Researcher: The binder covers an exposed strand, nearby loops and a helical patch on a carbohydrate-binding domain-containing protein from Chlamydiota.

The target sequence is: MSLFEDLPALSPVQFFGLTADSLFLRGALKPIKPYLLPSTTELLCEDSFADVYSAWNFEKLCFYFAVHTPFQKVVEGDFRKGDSIELFIDTRDLKTKGVVTRFCHHFVFFPVETQNFFGREITRFRNEDTHKLCHPEDLQVNADLDETSYRLAIEIPAQCLHGYDPLSFSRIGFTYRINRAEKPPQHFAVSSEEYVIEQHPATWGTLKLVKEED

The starting minibinder is: HEHLFSPEEREAFRREAERRLRRLEREAEGPVTQDDLEEMRDLIEDLVDFLARDRGQPRLRLDVTVTEDPAGRKEQAEEMLEYIRTLILIVFR

Predicted complex (target, then binder):
Amino acid sequence: MSLFEDLPALSPVQFFGLTADSLFLRGALKPIKPYLLPSTTELLCEDSFADVYSAWNFEKLCFYFAVHTPFQKVVEGDFRKGDSIELFIDTRDLKTKGVVTRFCHHFVFFPVETQNFFGREITRFRNEDTHKLCHPEDLQVNADLDETSYRLAIEIPAQCLHGYDPLSFSRIGFTYRINRAEKPPQHFAVSSEEYVIEQHPATWGTLKLVKEED
Amino acid sequence: HEHLFSPEEREAFRREAERRLRRLEREAEGPVTQDDLEEMRDLIEDLVDFLARDRGQPRLRLDVTVTEDPAGRKEQAEEMLEYIRTLILIVFR
Repeated sequence: MSLFEDLPALSPVQFFGLTADSLFLRGALKPIKPYLLPSTTELLCEDSFADVYSAWNFEKLCFYFAVHTPFQKVVEGDFRKGDSIELFIDTRDLKTKGVVTRFCHHFVFFPVETQNFFGREITRFRNEDTHKLCHPEDLQVNADLDETSYRLAIEIPAQCLHGYDPLSFSRIGFTYRINRAEKPPQHFAVSSEEYVIEQHPATWGTLKLVKEED
Repeated sequence: HEHLFSPEEREAFRREAERRLRRLEREAEGPVTQDDLEEMRDLIEDLVDFLARDRGQPRLRLDVTVTEDPAGRKEQAEEMLEYIRTLILIVFR
């Protein structure tokens, strides 16, 4: 607890970005070592309470969140104060733009049904550079809860990701925020305590979509 | 386990990282070259790689953009040096 409060946190800077590999998916995404994403919690001086896995193919981008703390609640009207998982995806990885574009996506997911769905797109645009938000029923979400932890398997189909084209654009702007009731969140690459990450895709990390070719 | 490197290995790496930082700080007191920025990049990469390896984490890669504009070199060098100082504090806490 107190040890992390004495250390500086790294801020995103324009001269470098943090990149993790997402491997090609040949079946269902399982929480195994090859799919494990690296943690940035020590760089951000925050608690680590979740392991995150990713994989991709030409039809979908997939994540598996293994949260090692219990689900407690969804807070009506403010999902950030309860237990929820947010994904931020920029299909163009635009580090030079300071604003959300039509290629940027913000999703929120829950391990319980919330307003009839386990997830939905909540992207907010500030100008005319937009895309139509996906239908919540297109997001595939599977949840598994026990008394001390939960797991959330997420599949985002290509039709929900404007500009998803791994052959032409294999680098995706990427971050997440794993929220908990009454405790600090866990992030990738950038902390939302210092940045309004929803509106600043240049601060996100990068997910490199890797496929081994012969 | 919190550390995969021995205390001796961590101290040796810390001393070398601090030696590299002190040399780069002295070089940045004068005109900053492209080689200076590339050496700063190399040190940042080495520190992040050491942290990931010491914690048994998958490799976290960096994409470091070094300015090609001679007029901006000094400003970027100051940013990178401050970042290196912060990284050393994090890695060797």

Modeller: The binder's strand pairs with target F15, G17 and T19, while its second and third helices cover target L10, F15, E42 and L43. All structures, and all verdicts on whether binding rises, falls or holds, are computed rather than measured.

Researcher: What about binder mutations L87M and I90P, in the third helix? Both original residues touch target L10, and I90 also meets target L43.

Modeller: This candidate comes out behind the start in the prediction. M87 keeps its contact, but P90 has no stable partner and the binder shifts. Proline probably disturbs the helix.

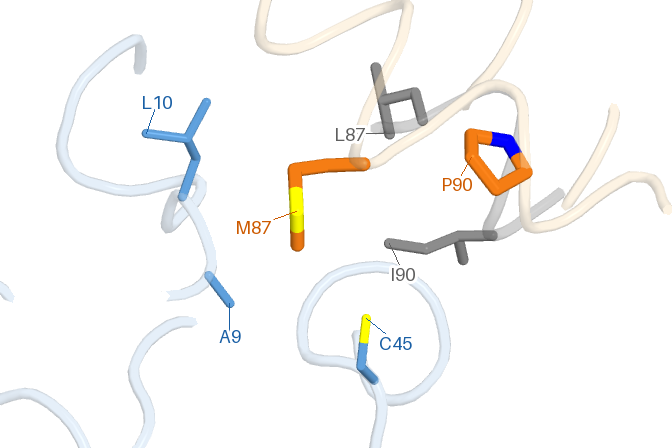
L87M and I90P near target L10 and C45, with the old binder overlaid on the new pose, old side chains gray, new ones orange and target residues blue. In every panel, a dashed line is a polar contact in that particular model; some don't hold up in repeat predictions, and the text doesn't count them.

Researcher: And L51K with I90L? In the second helix, L51 rests against target E42 and L43.

Modeller: They are predicted to weaken binding. K51 forms a salt bridge with target E42, but both positions lose target L43, suggesting that nonpolar cover matters there.

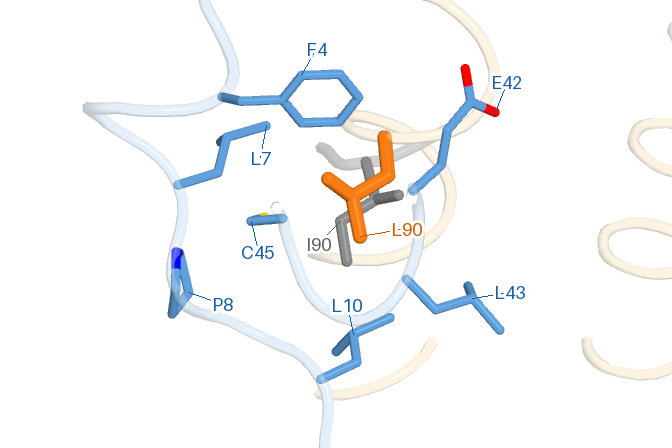
I90L beside target L10, E42 and L43.

Researcher: How about V64K with I90W? The strand's V64 touches target F16.

Modeller: The pair comes out behind in the prediction. W90 reaches target F4, L7, L10 and C45, but binder K64 and Y83 both lose target F16. Lysine's charge may suit that aromatic patch poorly.

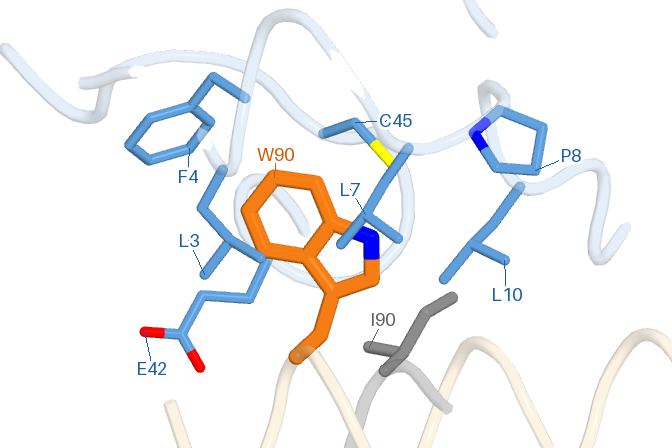
I90W among target F4, L7, L10 and C45.

Researcher: What of L60R with L87D? Loop residue L60 nestles among target L18, P38, T40 and F188, while L87 meets target L10.

Modeller: They are predicted to weaken binding greatly, and the binder cannot be placed reliably. Both put charge into largely nonpolar sites, where shedding water is probably costly.

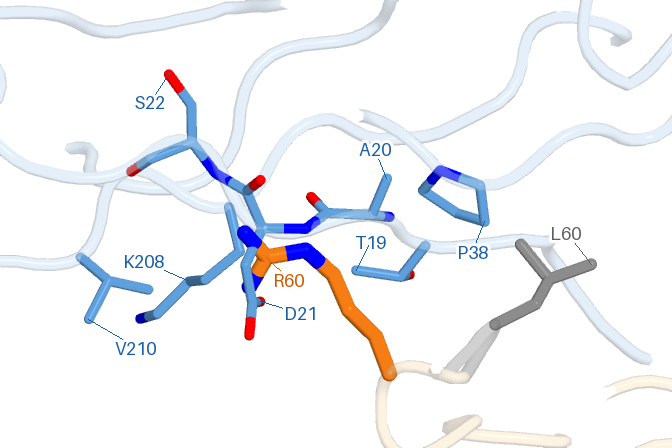
L60R, overlaid on the earlier pose, near target D21, P38 and K208.

Researcher: And R55K with M80V? The second helix's R55 forms a salt bridge with target E42, and the third's M80 touches target F15.

Modeller: Predicted binding is about unchanged. K55 touches target E42 without the bridge, and V80 meets target F15 and F16. Keeping each position's general chemistry seems sufficient.

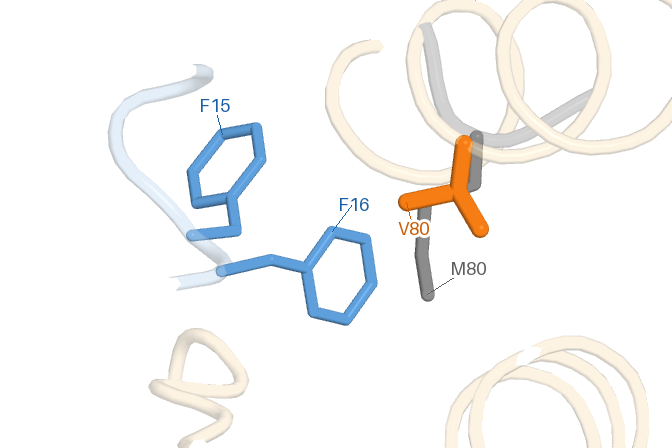
M80V beside target F15 and F16.

Researcher: What about R59W and E79M? Loop residue R59 grazes target T19 and P38, and E79, in the third helix, lies against target F15.

Modeller: The candidate comes out level in the prediction. W59 only brushes target P38 and M79 retains target F15, so the added hydrophobic surface apparently finds little to cover.

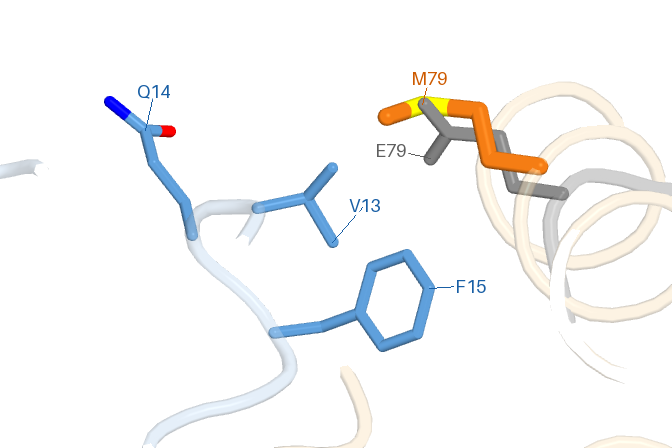
E79M near target V13, Q14 and F15.

Researcher: And R61I with I90Y? The strand's R61 pairs backbones with target T19 and forms a salt bridge with target D21.

Modeller: These are predicted to weaken binding. The pairing survives without the bridge. Y90 touches target L7, L10 and C45 and hydrogen-bonds to P8's backbone, but leaves L43. Either loss could be responsible.

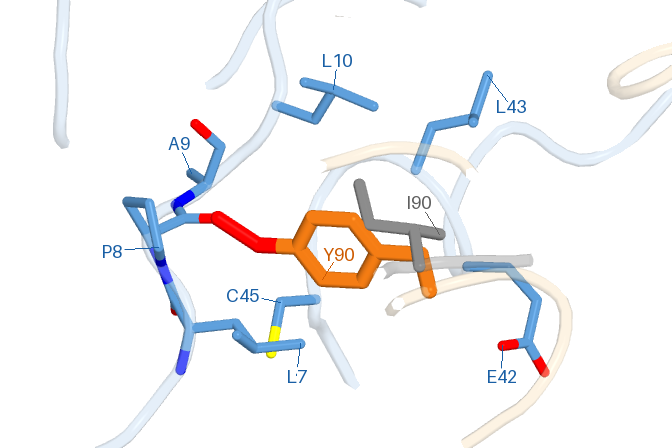
I90Y among target L7, P8, L10 and C45.

Researcher: How do D63T and R93T fare? The strand's D63 bonds with target G17, T19 and R171. Terminal R93 touches target F4 and pairs its charge with target E42.

Modeller: They come out about even in the prediction. T63 keeps only the backbone bond to target G17, and T93 disengages. Binder H1 picks up target E42, perhaps compensating.

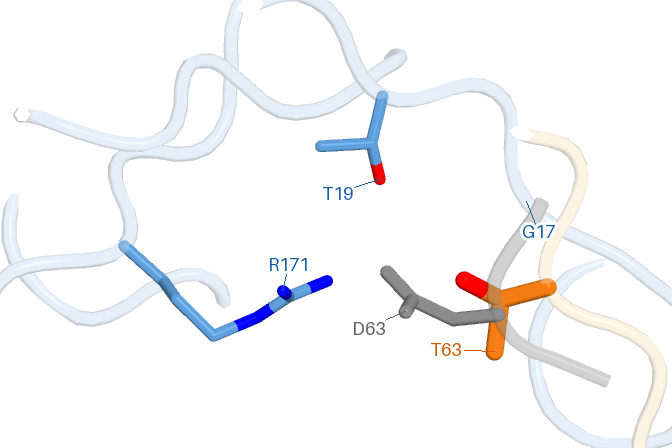
D63T opposite target G17, T19 and R171.

Researcher: And P58E with D63H? Loop residue P58 sits against target L36 and P38.

Modeller: Predicted binding holds steady. E58 loses those contacts and H63 keeps only its backbone bond. New contacts from binder Q57 and R59 may offset this.

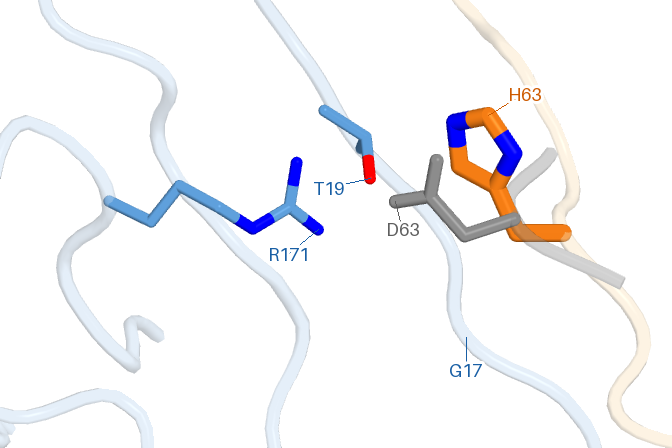
D63H opposite target G17, T19 and R171.

Researcher: What about Y83L with R93E? In the third helix, Y83 covers target L10, V13, F15 and F16.

Modeller: This candidate comes out ahead in the prediction, replacing the start as the current lead. L83 keeps all but target V13, E93 skims target F4, and binder H1 bonds to target E42. Since the R93T candidate makes a similar exchange without gaining, leucine's fit may help, but neither mutation is isolated.

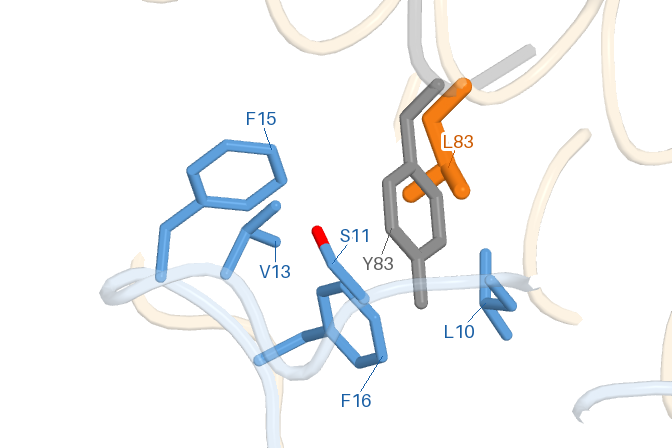
Y83L beside target L10, V13, F15 and F16.

Researcher: On that lead, what do R55S and I90F do? Both original residues touch target E42 here, and I90 still meets target L43.

Modeller: They come out far behind in the prediction, with no dependable placement to inspect. Serine is probably too short to reach target E42, and phenylalanine may crowd the site.

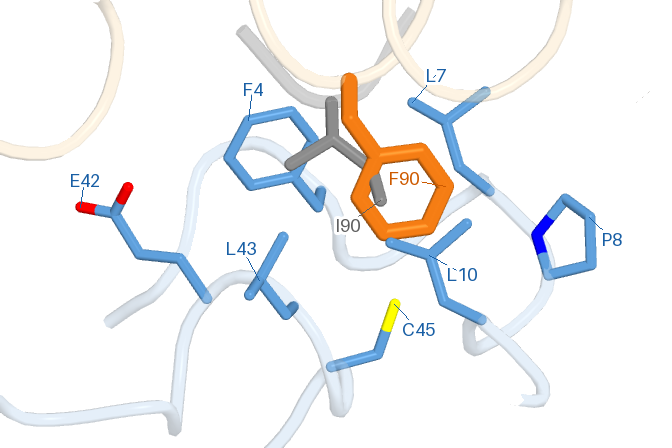
I90F near target L10, E42 and L43.

Researcher: And Q57E with Q76E? Loop residue Q57 hydrogen-bonds to the backbone of target S39, and the third helix's Q76 grazes target F15.

Modeller: The pair is predicted to weaken binding. E57 keeps the bond and E76 has no lasting contact, which explains little. Added negative charge may be unfavorable.

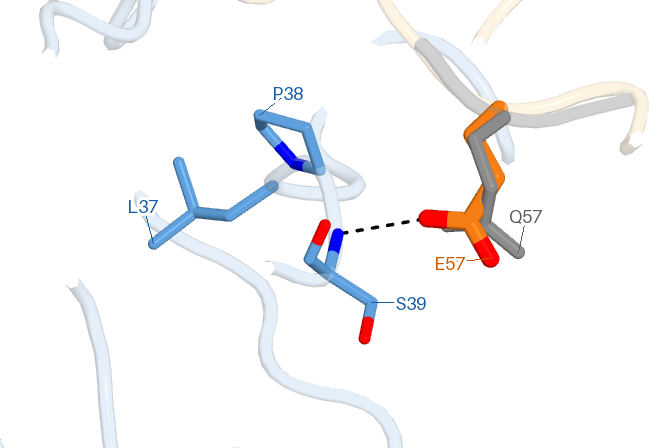
Q57E beside target L37, P38 and S39.

Researcher: What about L62A with D63E? The strand's L62 touches target F16 and L18, next to D63's salt bridge with target R171.

Modeller: They are predicted to strengthen binding greatly, and both join the current lead. A62 keeps only target F16, which binder V64 loses. E63 preserves aspartate's bonds and also lies against target T19. Less bulk and longer reach may let the strand settle better, though the contributions cannot be separated.

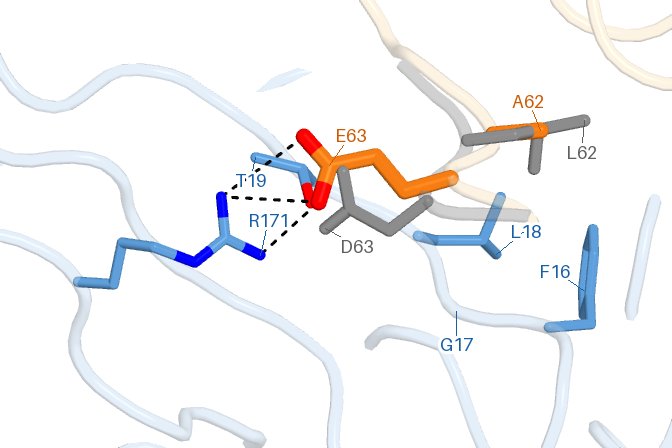
L62A and D63E along target F16, L18, T19 and R171.

Researcher: And E79S with L83F? E79 touches target F15, while L83 now meets target L10 and F16.

Modeller: The prediction puts them level with the current lead, which stays. S79 nearly loses target F15, while F83 adds target V13 and F15, possibly an even trade.

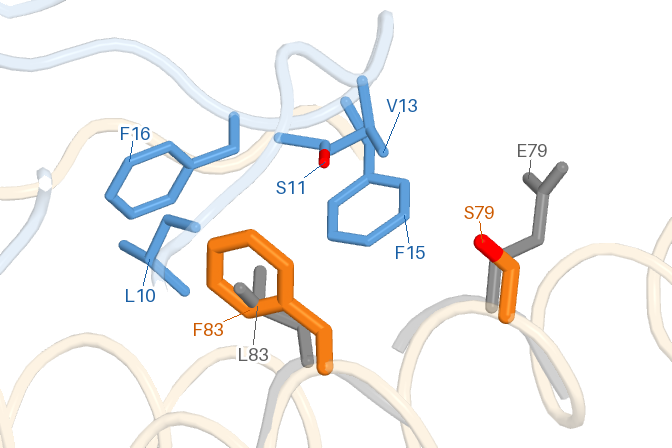
E79S and L83F near target L10, V13, F15 and F16.

Researcher: How about Q57Y with T65M? These loop residues bond to the backbones of target S39 and F15, respectively.

Modeller: They come out behind in the prediction. M65 keeps its bond, while Y57 trades its own for one to target E42. Binder P58 and L60 lose target L37 and T40, respectively, so the ring may displace the loop.

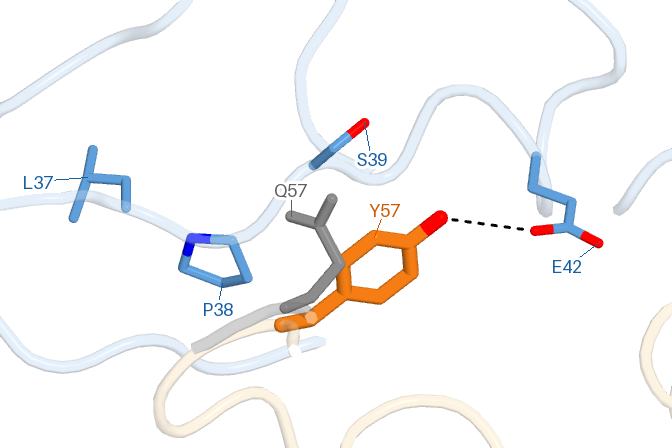
Q57Y beside target P38, S39 and E42.

Researcher: And Q76W with I90W? Q76 now rests on target F15, and I90 on target E42 and L43.

Modeller: These are predicted to weaken binding sharply. W76 holds target F15, but binder E79 and M80 lose it, and W90 spreads over target L7, P8, L43 and C45. The bulky rings may unseat the helix.

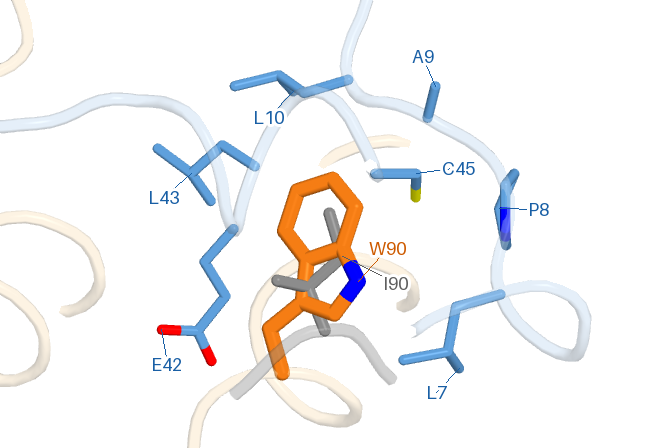
I90W among target L7, P8, L43 and C45.

Researcher: Which candidate ranks highest overall?

Modeller: The one carrying L62A, D63E, Y83L and R93E, which comes out far ahead of the start in the prediction: HEHLFSPEEREAFRREAERRLRRLEREAEGPVTQDDLEEMRDLIEDLVDFLARDRGQPRLRAEVTVTEDPAGRKEQAEEMLELIRTLILIVFE

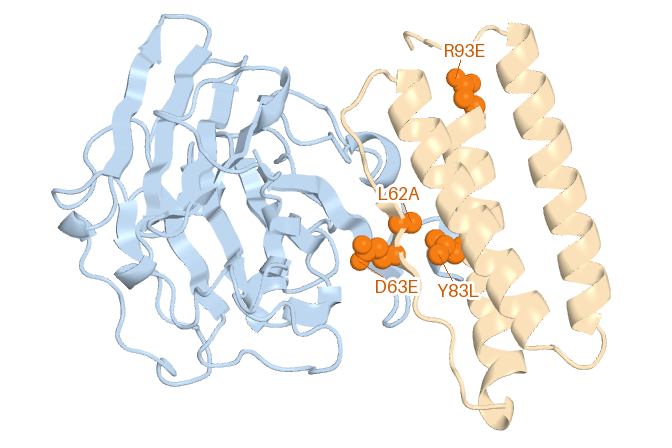
The final complex, with the target pale blue, the binder pale orange and side chains differing from the start as orange spheres.

Researcher: So what does this target want from a binder?

Modeller: The predictions favor a strand paired with the target's backbone, with small A62 beside long, acidic E63, and R61 facing target D21. Around it they favor aliphatic side chains: binder L60 against target L18 and P38, binder L83 and L87 over target L10, and binder L51 and I90 on target L43. They also support a positive residue at binder position 55, near target E42, and glutamine at 57. Binder positions 58, 59, 79 and 80 appear tolerant.

They disfavor charge at the nonpolar positions, proline in the third helix, and large rings at binder position 90. Every candidate replacing I90 comes out behind, although each carries another mutation that may share the blame.